Shaping a minibinder for a plant autophagy-related protein

The target is an autophagy-related protein from a flowering plant: MGKINSFKQEFSLDERRKESQSIIVKYPDRIPVIIEKYSRTDLPELDKKKYLVPRDMSVGQFIHILSSRLRLTPGKALFIFVKNTLPQTASLMTSIYQTYKEEDGFLYMCYSSEKTFG

The starting design is a minibinder of 90 residues: MRELAEKLAKKLGIPDSNLEKLARHLREEFESPDAVHIIAIPAKIDGRPLMGYLHEPDRESPTNWRVGFNFYDGKRPVESKTLNVEAKDQ

Here is the predicted structure of the unmutated complex.
């Protein structure tokens, strides 16, 4: 059964808290993000789930990096979601982090080729 | 990390004055290899100051790295590059 597809299933709350705190102490200019594939999308799997993202990076810039890492052709749709919400591309990742970070200190997002979640 | 930083700086036109900063950033990024470390690297292209966002290279072999950069003028995307670099920075 698929523990491989979820960071929360793979690691305990205590392990995740220790990891996020370590990242924040070592890299105070970045935020810790877990990005995972939406299970119903036809997009490829990212090779890594954990991203340390500069505080002043926009959502749109982060999408652009993910598109590059997924090797998507220009014009292929890529959307990222947080808690079933599609954040504005002009929003700063640090603002999204402050609003939606979870108890373990990570921001969780998923990616999809479709604008609708569900 | 010096060898990788030197090769990247040469390929991207990053000034020598930023070489130590680049090497330090790369070293910090590789200390956590299970994560993608995105770092901001100032650059000049045709005399124009731009900000490059480096995402951690994919290791395809002990000496072969694929390194992605997205360059911006403010928040306006200008260019994206993927570089294949051979370096023994283990």
């Amino acid at each position: 059964m698929g523990k491989i597809n979820s960071f929360k299933q793979e690691f305990s709350l205590d392990e995740r808290r220790k990891e996020s705190q370590s990242i924040i102490v070592k890299y105070p200019d970045r935020i810790p993000v877990i990005i995972e594939k939406y299970s119903r999308t036809d997009l490829p799997e990212l090779d890594k789930k954990k991203y340390l993202v500069p505080r002043d990076m926009s959502v749109g810039q982060f999408i652009h990096i993910l598109s590059s890492r997924l090797r998507l052709t220009p014009g292929k749709a890529l959307f990222i979601f947080v808690k079933n919400t599609l954040p504005q591309t002009a929003s700063l990742m640090t603002s999204i982090y402050q609003t939606y970070k979870e108890e373990d200190g990570f921001l969780y997002m998923c990616y999809s080729s479709e604008k609708t979640f569900g | 990390m010096r060898e990788l930083a030197e090769k990247l700086a040469k390929k991207l036109g990053i000034p020598d004055s930023n070489l130590e900063k680049l090497a330090r950033h790369l070293r910090e990024e590789f200390e956590s290899p299970d994560a993608v470390h995105i770092i901001a690297i100032p650059a000049k292209i045709d005399g124009r100051p731009l900000m490059g966002y480096l995402h951690e290279p994919d290791r395809e072999s002990p000496t072969n790295w694929r390194v992605g950069f997205n360059f911006y003028d403010g928040k306006r995307p200008v260019e994206s590059k993927t570089l294949n670099v051979e370096a023994k920075d283990q």

The site on the target consists of an exposed strand, running through Lys50 and Leu52, and a neighboring helix bearing Gln61, His64, Ile65 and Arg69. In the starting design, a binder loop pairs with that strand through backbone hydrogen bonds, while the binder's sheet lies against the helix. All structures and binding outcomes here come from computation, and none has been measured.

Each mutant is built on and compared with the template, meaning the best design so far.

What happens with Tyr72Phe, in the binder's third strand, where tyrosine rests on target Gln61 and hydrogen bonds to His64? The modelled interface is about as good as before, and the template stays. Phenylalanine packs against both target residues, which may make up for losing the hydroxyl's hydrogen bond.

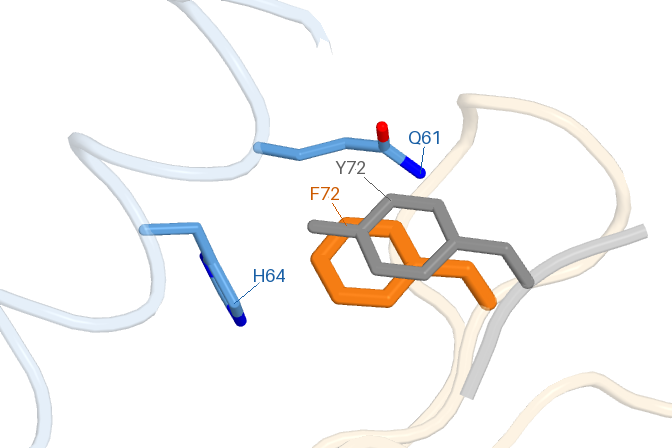
Tyr72Phe, with the old side chain in gray, the new one in orange, and target Gln61 and His64 in blue. The close-ups each come from a single predicted structure, whose polar contacts are dashed; the text follows the consensus of the predictions, so the two can differ.

How does Pro77Phe fare in the fourth strand, where proline only grazes target His64? Predicted binding hardly moves, so the substitution is set aside. The new ring lies against His64, but binder Asn70 loses its hydrogen bond to that histidine, and the effects may cancel.

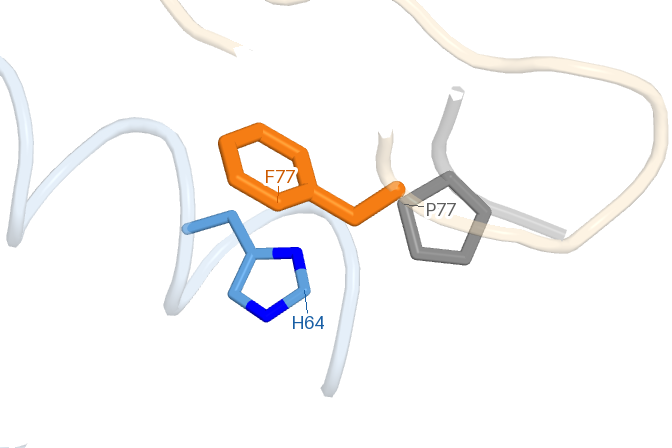
Pro77Phe beside target His64.

Does Ala35Ser matter, at a binder loop position that leans on target Lys50? It makes no real difference to the modelled interface and is not kept. Serine makes the same contact, and its hydroxyl apparently finds nothing useful to do.

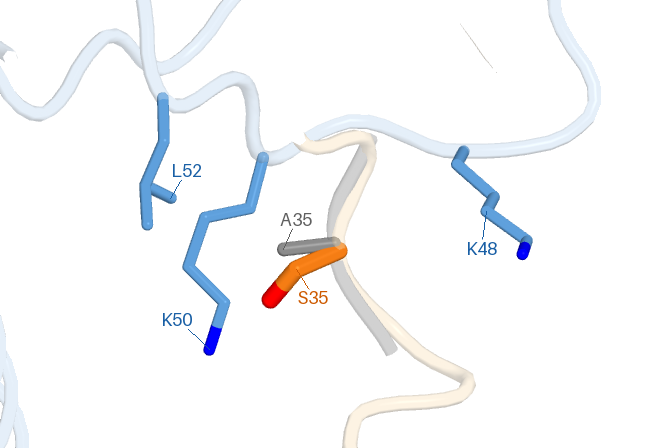
Ala35Ser with target Lys48, Lys50 and Leu52.

What about Tyr53Val with Glu56Asp, both in the second strand? The tyrosine sits against target Met57, and the glutamate scarcely reaches Arg69. The pair leaves predicted binding about level, and the template stands. Valine touches target Met57 and Ile65, while aspartate forms a salt bridge with Arg69. Each change could be neutral, or one could mask the other.

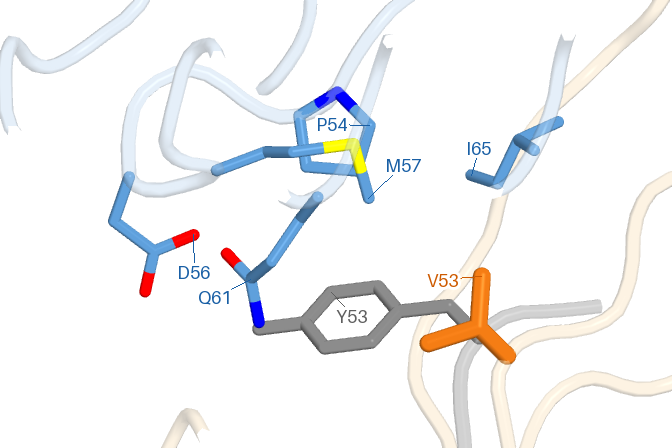
Tyr53Val among target Pro54, Met57 and Ile65.

What if Pro77Phe comes with Glu29Lys? Pro77 brushes target His64, and Glu29, in the binder's second helix, has no lasting target contact. The modelled interface improves, and this mutant becomes the template. Phe77 again packs against His64, and binder Asn70 again loses its hydrogen bond. Since Pro77Phe alone is neutral, Lys29 seems to matter, by itself or in combination. The contacts do not explain why, as it sits near target Lys48, another positive charge.

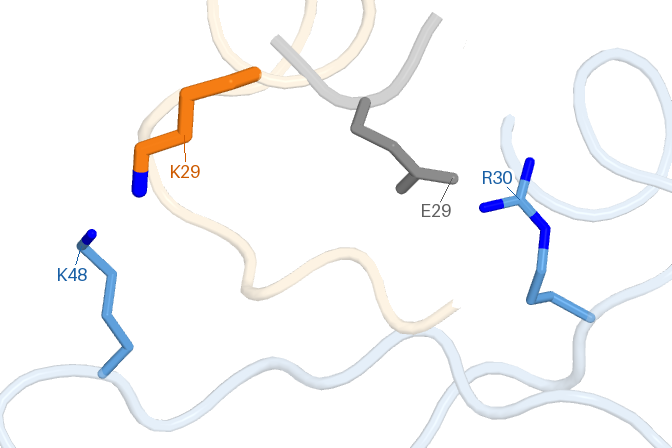
Glu29Lys with target Arg30 and Lys48.

How does Tyr72Phe do on this template, where the tyrosine still meets target Gln61 and hydrogen bonds to His64? This time it is predicted to improve binding, and it is carried forward. Phe72 lies against both residues, while binder His37 gains a hydrogen bond to target Arg30 and binder Ile39 settles against that arginine. Given the earlier neutral result, the benefit probably depends on context, perhaps on having Phe77 beside the same histidine.

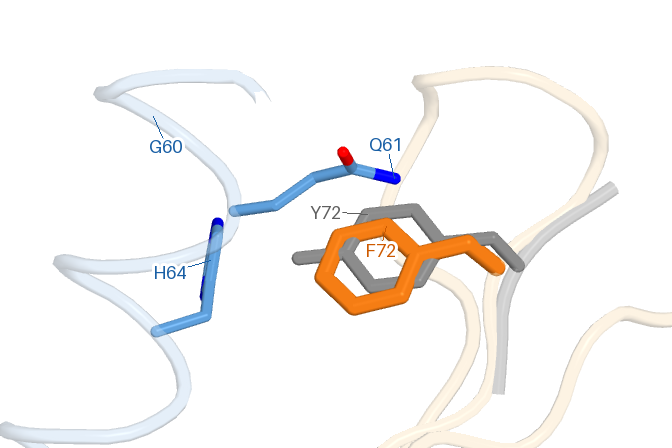
Tyr72Phe with target Gly60, Gln61 and His64.

What follows from Ile39Gly, which removes the first-strand side chain now resting on target Arg30? The modelled interface improves, and Gly39 joins the template. Glycine hardly touches the arginine, but the backbone of binder Ile38 now hydrogen bonds to it. Clearing away bulk may let Arg30 reach the main chain, a gain that would have to outweigh the hydrogen bonds lost from binder His37 to Arg30 and from binder His55 to target Arg69.

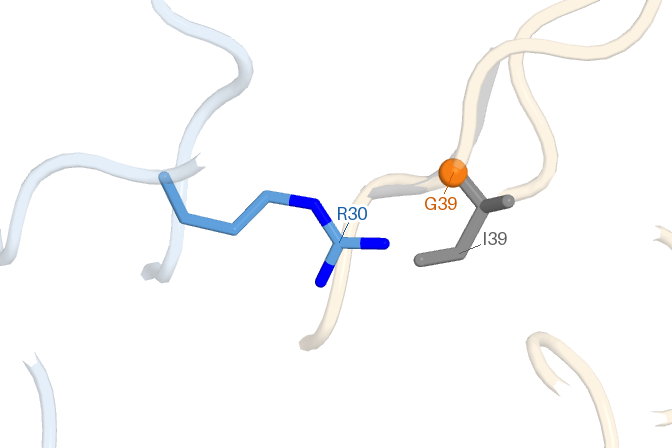
Ile39Gly next to target Arg30.

Does Asp58Glu change anything, at a second-strand position with no consistent target contact? Predicted binding stays much the same, and aspartate remains. The longer glutamate forms a salt bridge with target Arg69 but also approaches target Asp47, so repulsion may offset attraction.

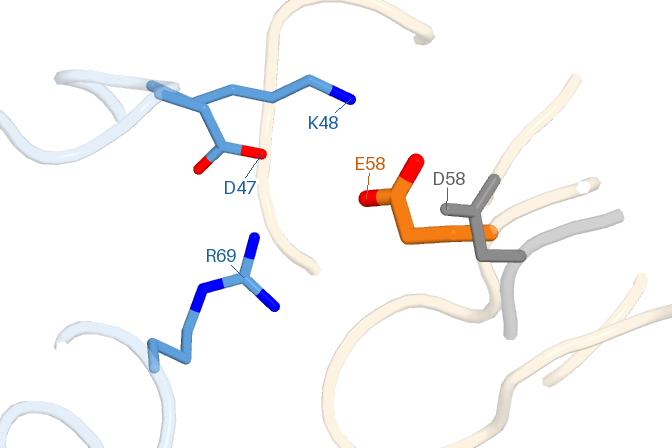
Asp58Glu with target Asp47, Lys48 and Arg69.

And His55Phe, in the same strand? The histidine lies against target Ile65 and Arg69, with a backbone hydrogen bond to the latter. The modelled interface neither improves nor deteriorates appreciably, so His55 stays. Phenylalanine preserves those contacts and adds target Ser68, suggesting that either ring can cover this part of the helix.

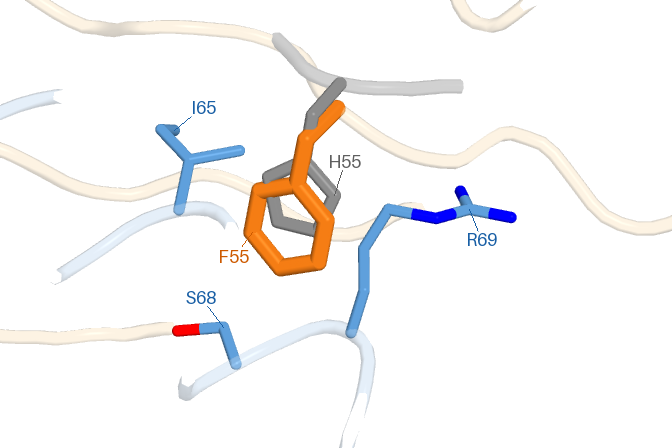
His55Phe facing target Ile65, Ser68 and Arg69.

What does Tyr53Ser do, where the binder's ring covers target Pro54 and Met57? It is predicted to impair binding severely and is dropped. Serine makes only glancing contact with target Met57 and Ile65, and binder Ser80 loses a hydrogen bond to target Ser68. A small polar side chain probably leaves this hydrophobic patch poorly covered.

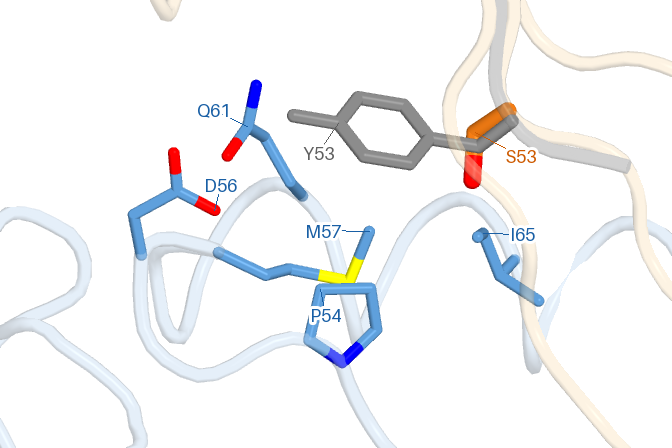
Tyr53Ser with target Pro54, Met57 and Ile65.

How do His25Gln and Lys75Leu fare together? His25, in the second helix, hydrogen bonds to target Arg30, and Lys75, in a loop, to the backbone of target Asp56. The modelled interface deteriorates, and neither is kept. Gln25 has no regular partner, Leu75 merely skims target Ser58 and Gln61, and binder Ile38 and Tyr53 each give up some of their former packing. The lost hydrogen bonds are a plausible cause, though the blame cannot be divided between the substitutions.

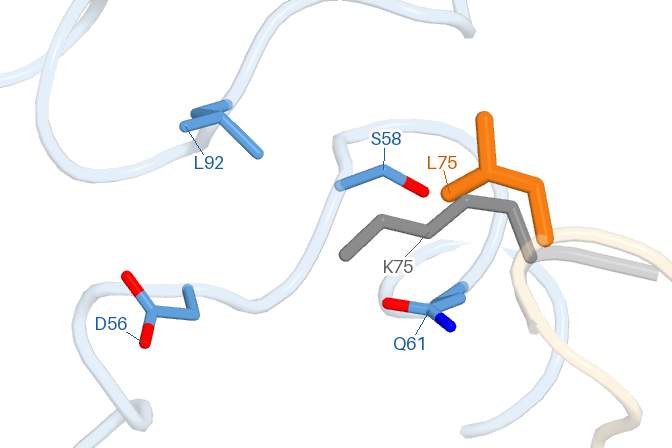
Lys75Leu near target Asp56, Ser58 and Gln61.

What happens when Tyr53Met replaces the ring over target Pro54 and Met57? Predicted binding holds roughly steady, and the template keeps tyrosine. Methionine lets go of Pro54 but stays against Met57. Taken with the valine and serine mutants, this suggests that nonpolar contact matters more here than aromaticity.

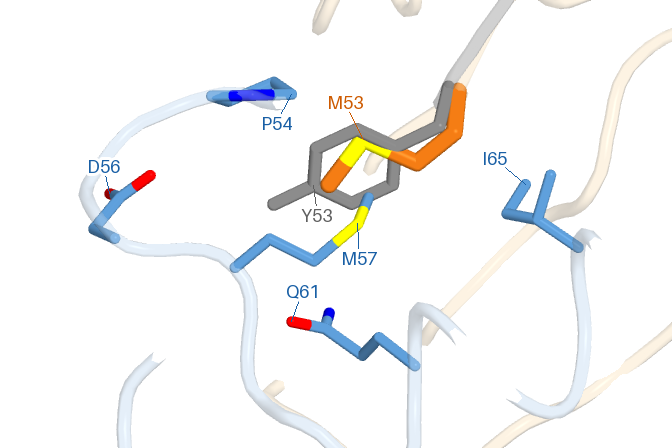
Tyr53Met with target Pro54, Met57 and Gln61.

What is the effect of Glu31Met, in the second helix, where glutamate forms a salt bridge with target Lys26 and a hydrogen bond with Tyr27? The substitution is predicted to impair binding, so Glu31 stays. Methionine only brushes Tyr27. This spot appears to suit a carboxylate, whose polar interactions an uncharged, greasy side chain cannot replace.

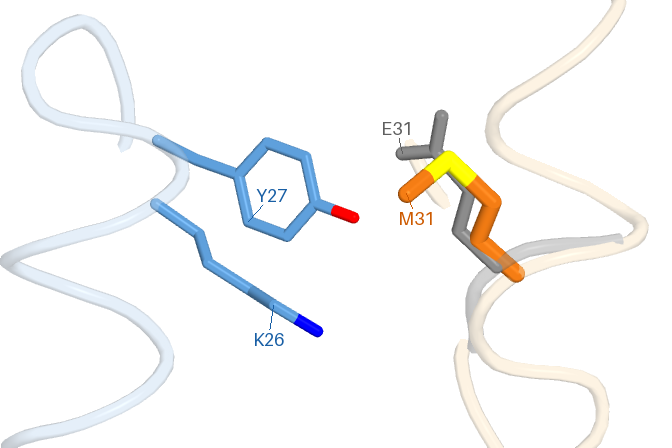
Glu31Met beside target Lys26 and Tyr27.

Does Pro57Leu matter, when this second-strand proline makes no sustained contact with the target? The modelled interface improves, and Leu57 enters the template. Leucine has no steady contact either, but binder His55 regains a hydrogen bond to target Arg69, and binder Lys29 is no longer close to target Lys48. The effect is presumably indirect: proline constrains the backbone, and replacing it may let the strand settle differently.

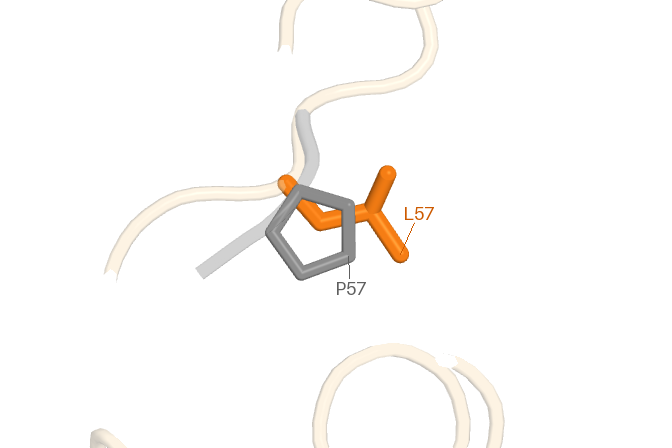
Pro57Leu, with no target residue near enough to draw.

What comes of His37Ile with Ile38Asn, in the loop that pairs with the target's strand? His37 rests on target Tyr27 and Leu52. Ile38 nestles among target Pro54, Met57, Phe62 and Ile65, with backbone hydrogen bonds to Arg30 and Leu52. The modelled interface deteriorates sharply, and both substitutions are discarded. Ile37 takes over those backbone bonds and touches target Tyr51, Pro54 and Ile65, while Asn38 only grazes Arg30 and Pro54. The loop seems to slip by one residue, perhaps to keep a polar amide out of the hydrophobic pocket, and binder Glu28, Ala35 and Val36 each lose a contact. Neither substitution is tested alone.

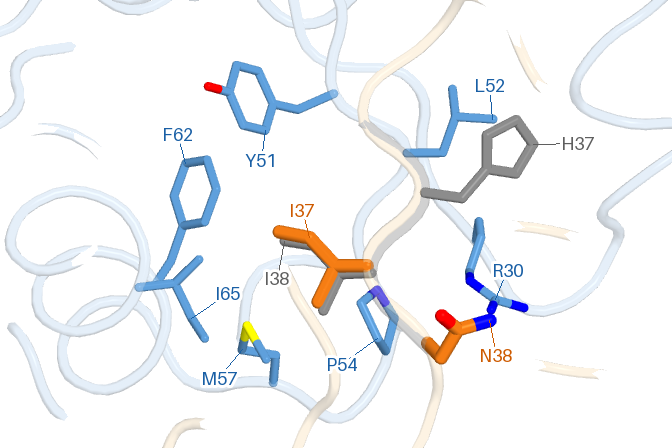
His37Ile and Ile38Asn with target Arg30, Leu52, Pro54 and Ile65.

How does Asp58Glu behave with leucine next door, the aspartate still lacking a target partner? Predicted binding is again essentially unchanged, and the template stays. Glutamate approaches the negative charge of target Asp47, now without a salt bridge to Arg69. The extra length seems to offer little in either setting.

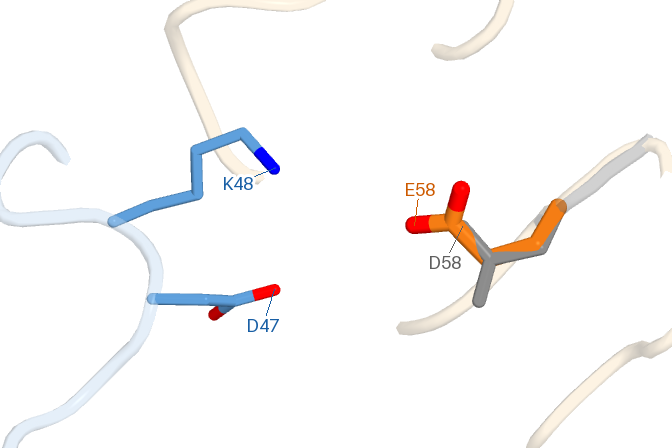
Asp58Glu near target Asp47 and Lys48.

What if Lys29Gln is combined with Glu56Asp? Binder Lys29 now lies near the positive charge of target Arg69, and binder Glu56 forms a salt bridge with target Arg71. The pair is predicted to improve binding and becomes the template. Gln29 lightly touches target Lys48, and the binder's new Asp56 pairs with Arg69 instead of Arg71, although binder His55 gives up a hydrogen bond to Arg69. Removing a like charge near that arginine while supplying an opposite one is a likely explanation, but neither substitution can be credited alone.

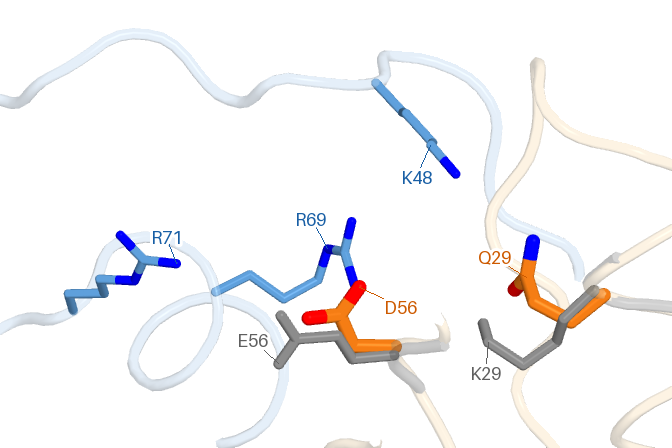
Lys29Gln and Glu56Asp with target Lys48, Arg69 and Arg71.

How does Ile38Phe fare, where isoleucine sits against target Pro54, Met57 and Phe62 and its backbone bonds to Arg30 and Leu52? The modelled interface deteriorates, so isoleucine remains. Phenylalanine also reaches target Tyr51, Val53 and Ile65, but the backbone pairing with Leu52 is lost, as are the links from binder His25 and Glu28 to target Arg30. The ring is probably too bulky to fit without displacing the loop.

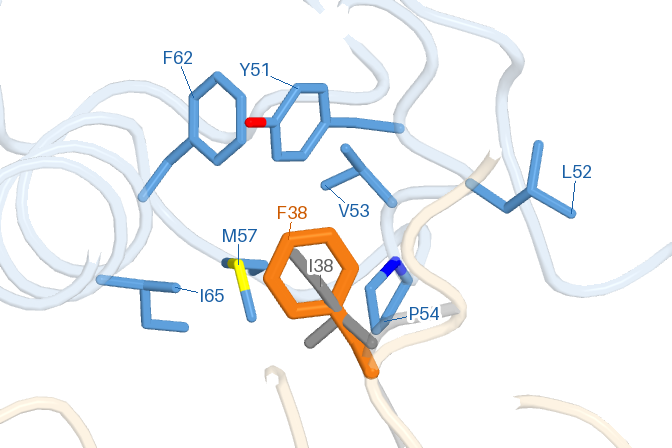
Ile38Phe among target Leu52, Pro54, Met57, Phe62 and Ile65.

The best design overall carries Glu29Gln, Ile39Gly, Glu56Asp, Pro57Leu, Tyr72Phe and Pro77Phe relative to the start. It is predicted to bind far better than the starting design, and its interface is modelled with confidence.

Its sequence is: MRELAEKLAKKLGIPDSNLEKLARHLREQFESPDAVHIGAIPAKIDGRPLMGYLHDLDRESPTNWRVGFNFFDGKRFVESKTLNVEAKDQ

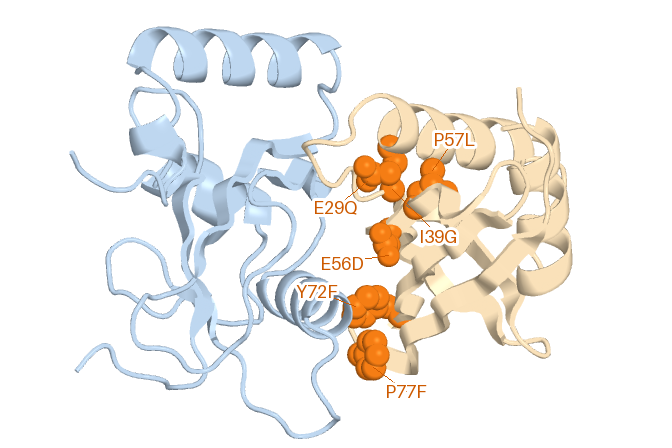
The final complex, with the target in pale blue, the binder in pale orange, and the side chains that differ from the start as orange spheres.

Against this target, the predictions favor a binder loop whose Val36 and Ile38 pair with the backbone of target Lys50 and Leu52. Position 38 appears to need a medium-sized hydrophobic side chain for the pocket formed by target Pro54, Met57 and Phe62: phenylalanine does worse, and the double mutant carrying asparagine does far worse. Binder position 53 should cover target Met57 with something nonpolar, such as tyrosine or methionine, and serine is best avoided there. Along the target's helix, the favored arrangement is a ring at binder position 55 against Ile65 and Arg69, with phenylalanines at 72 and 77 together around His64.

Around that core, the predictions favor polar partners for the target's basic residues. Binder His25 and Glu28 engage target Arg30, and glycine at 39 seems to give that arginine access to the backbone. Glutamate at binder position 31 suits target Lys26 and Tyr27, while aspartate at 56, together with a neutral residue at 29, suits target Arg69. Leucine is preferred to proline at binder position 57, even without direct contact. The models argue against trading away hydrogen bonds and salt bridges at the rim with nothing in return, and against adding bulk that costs the backbone pairing.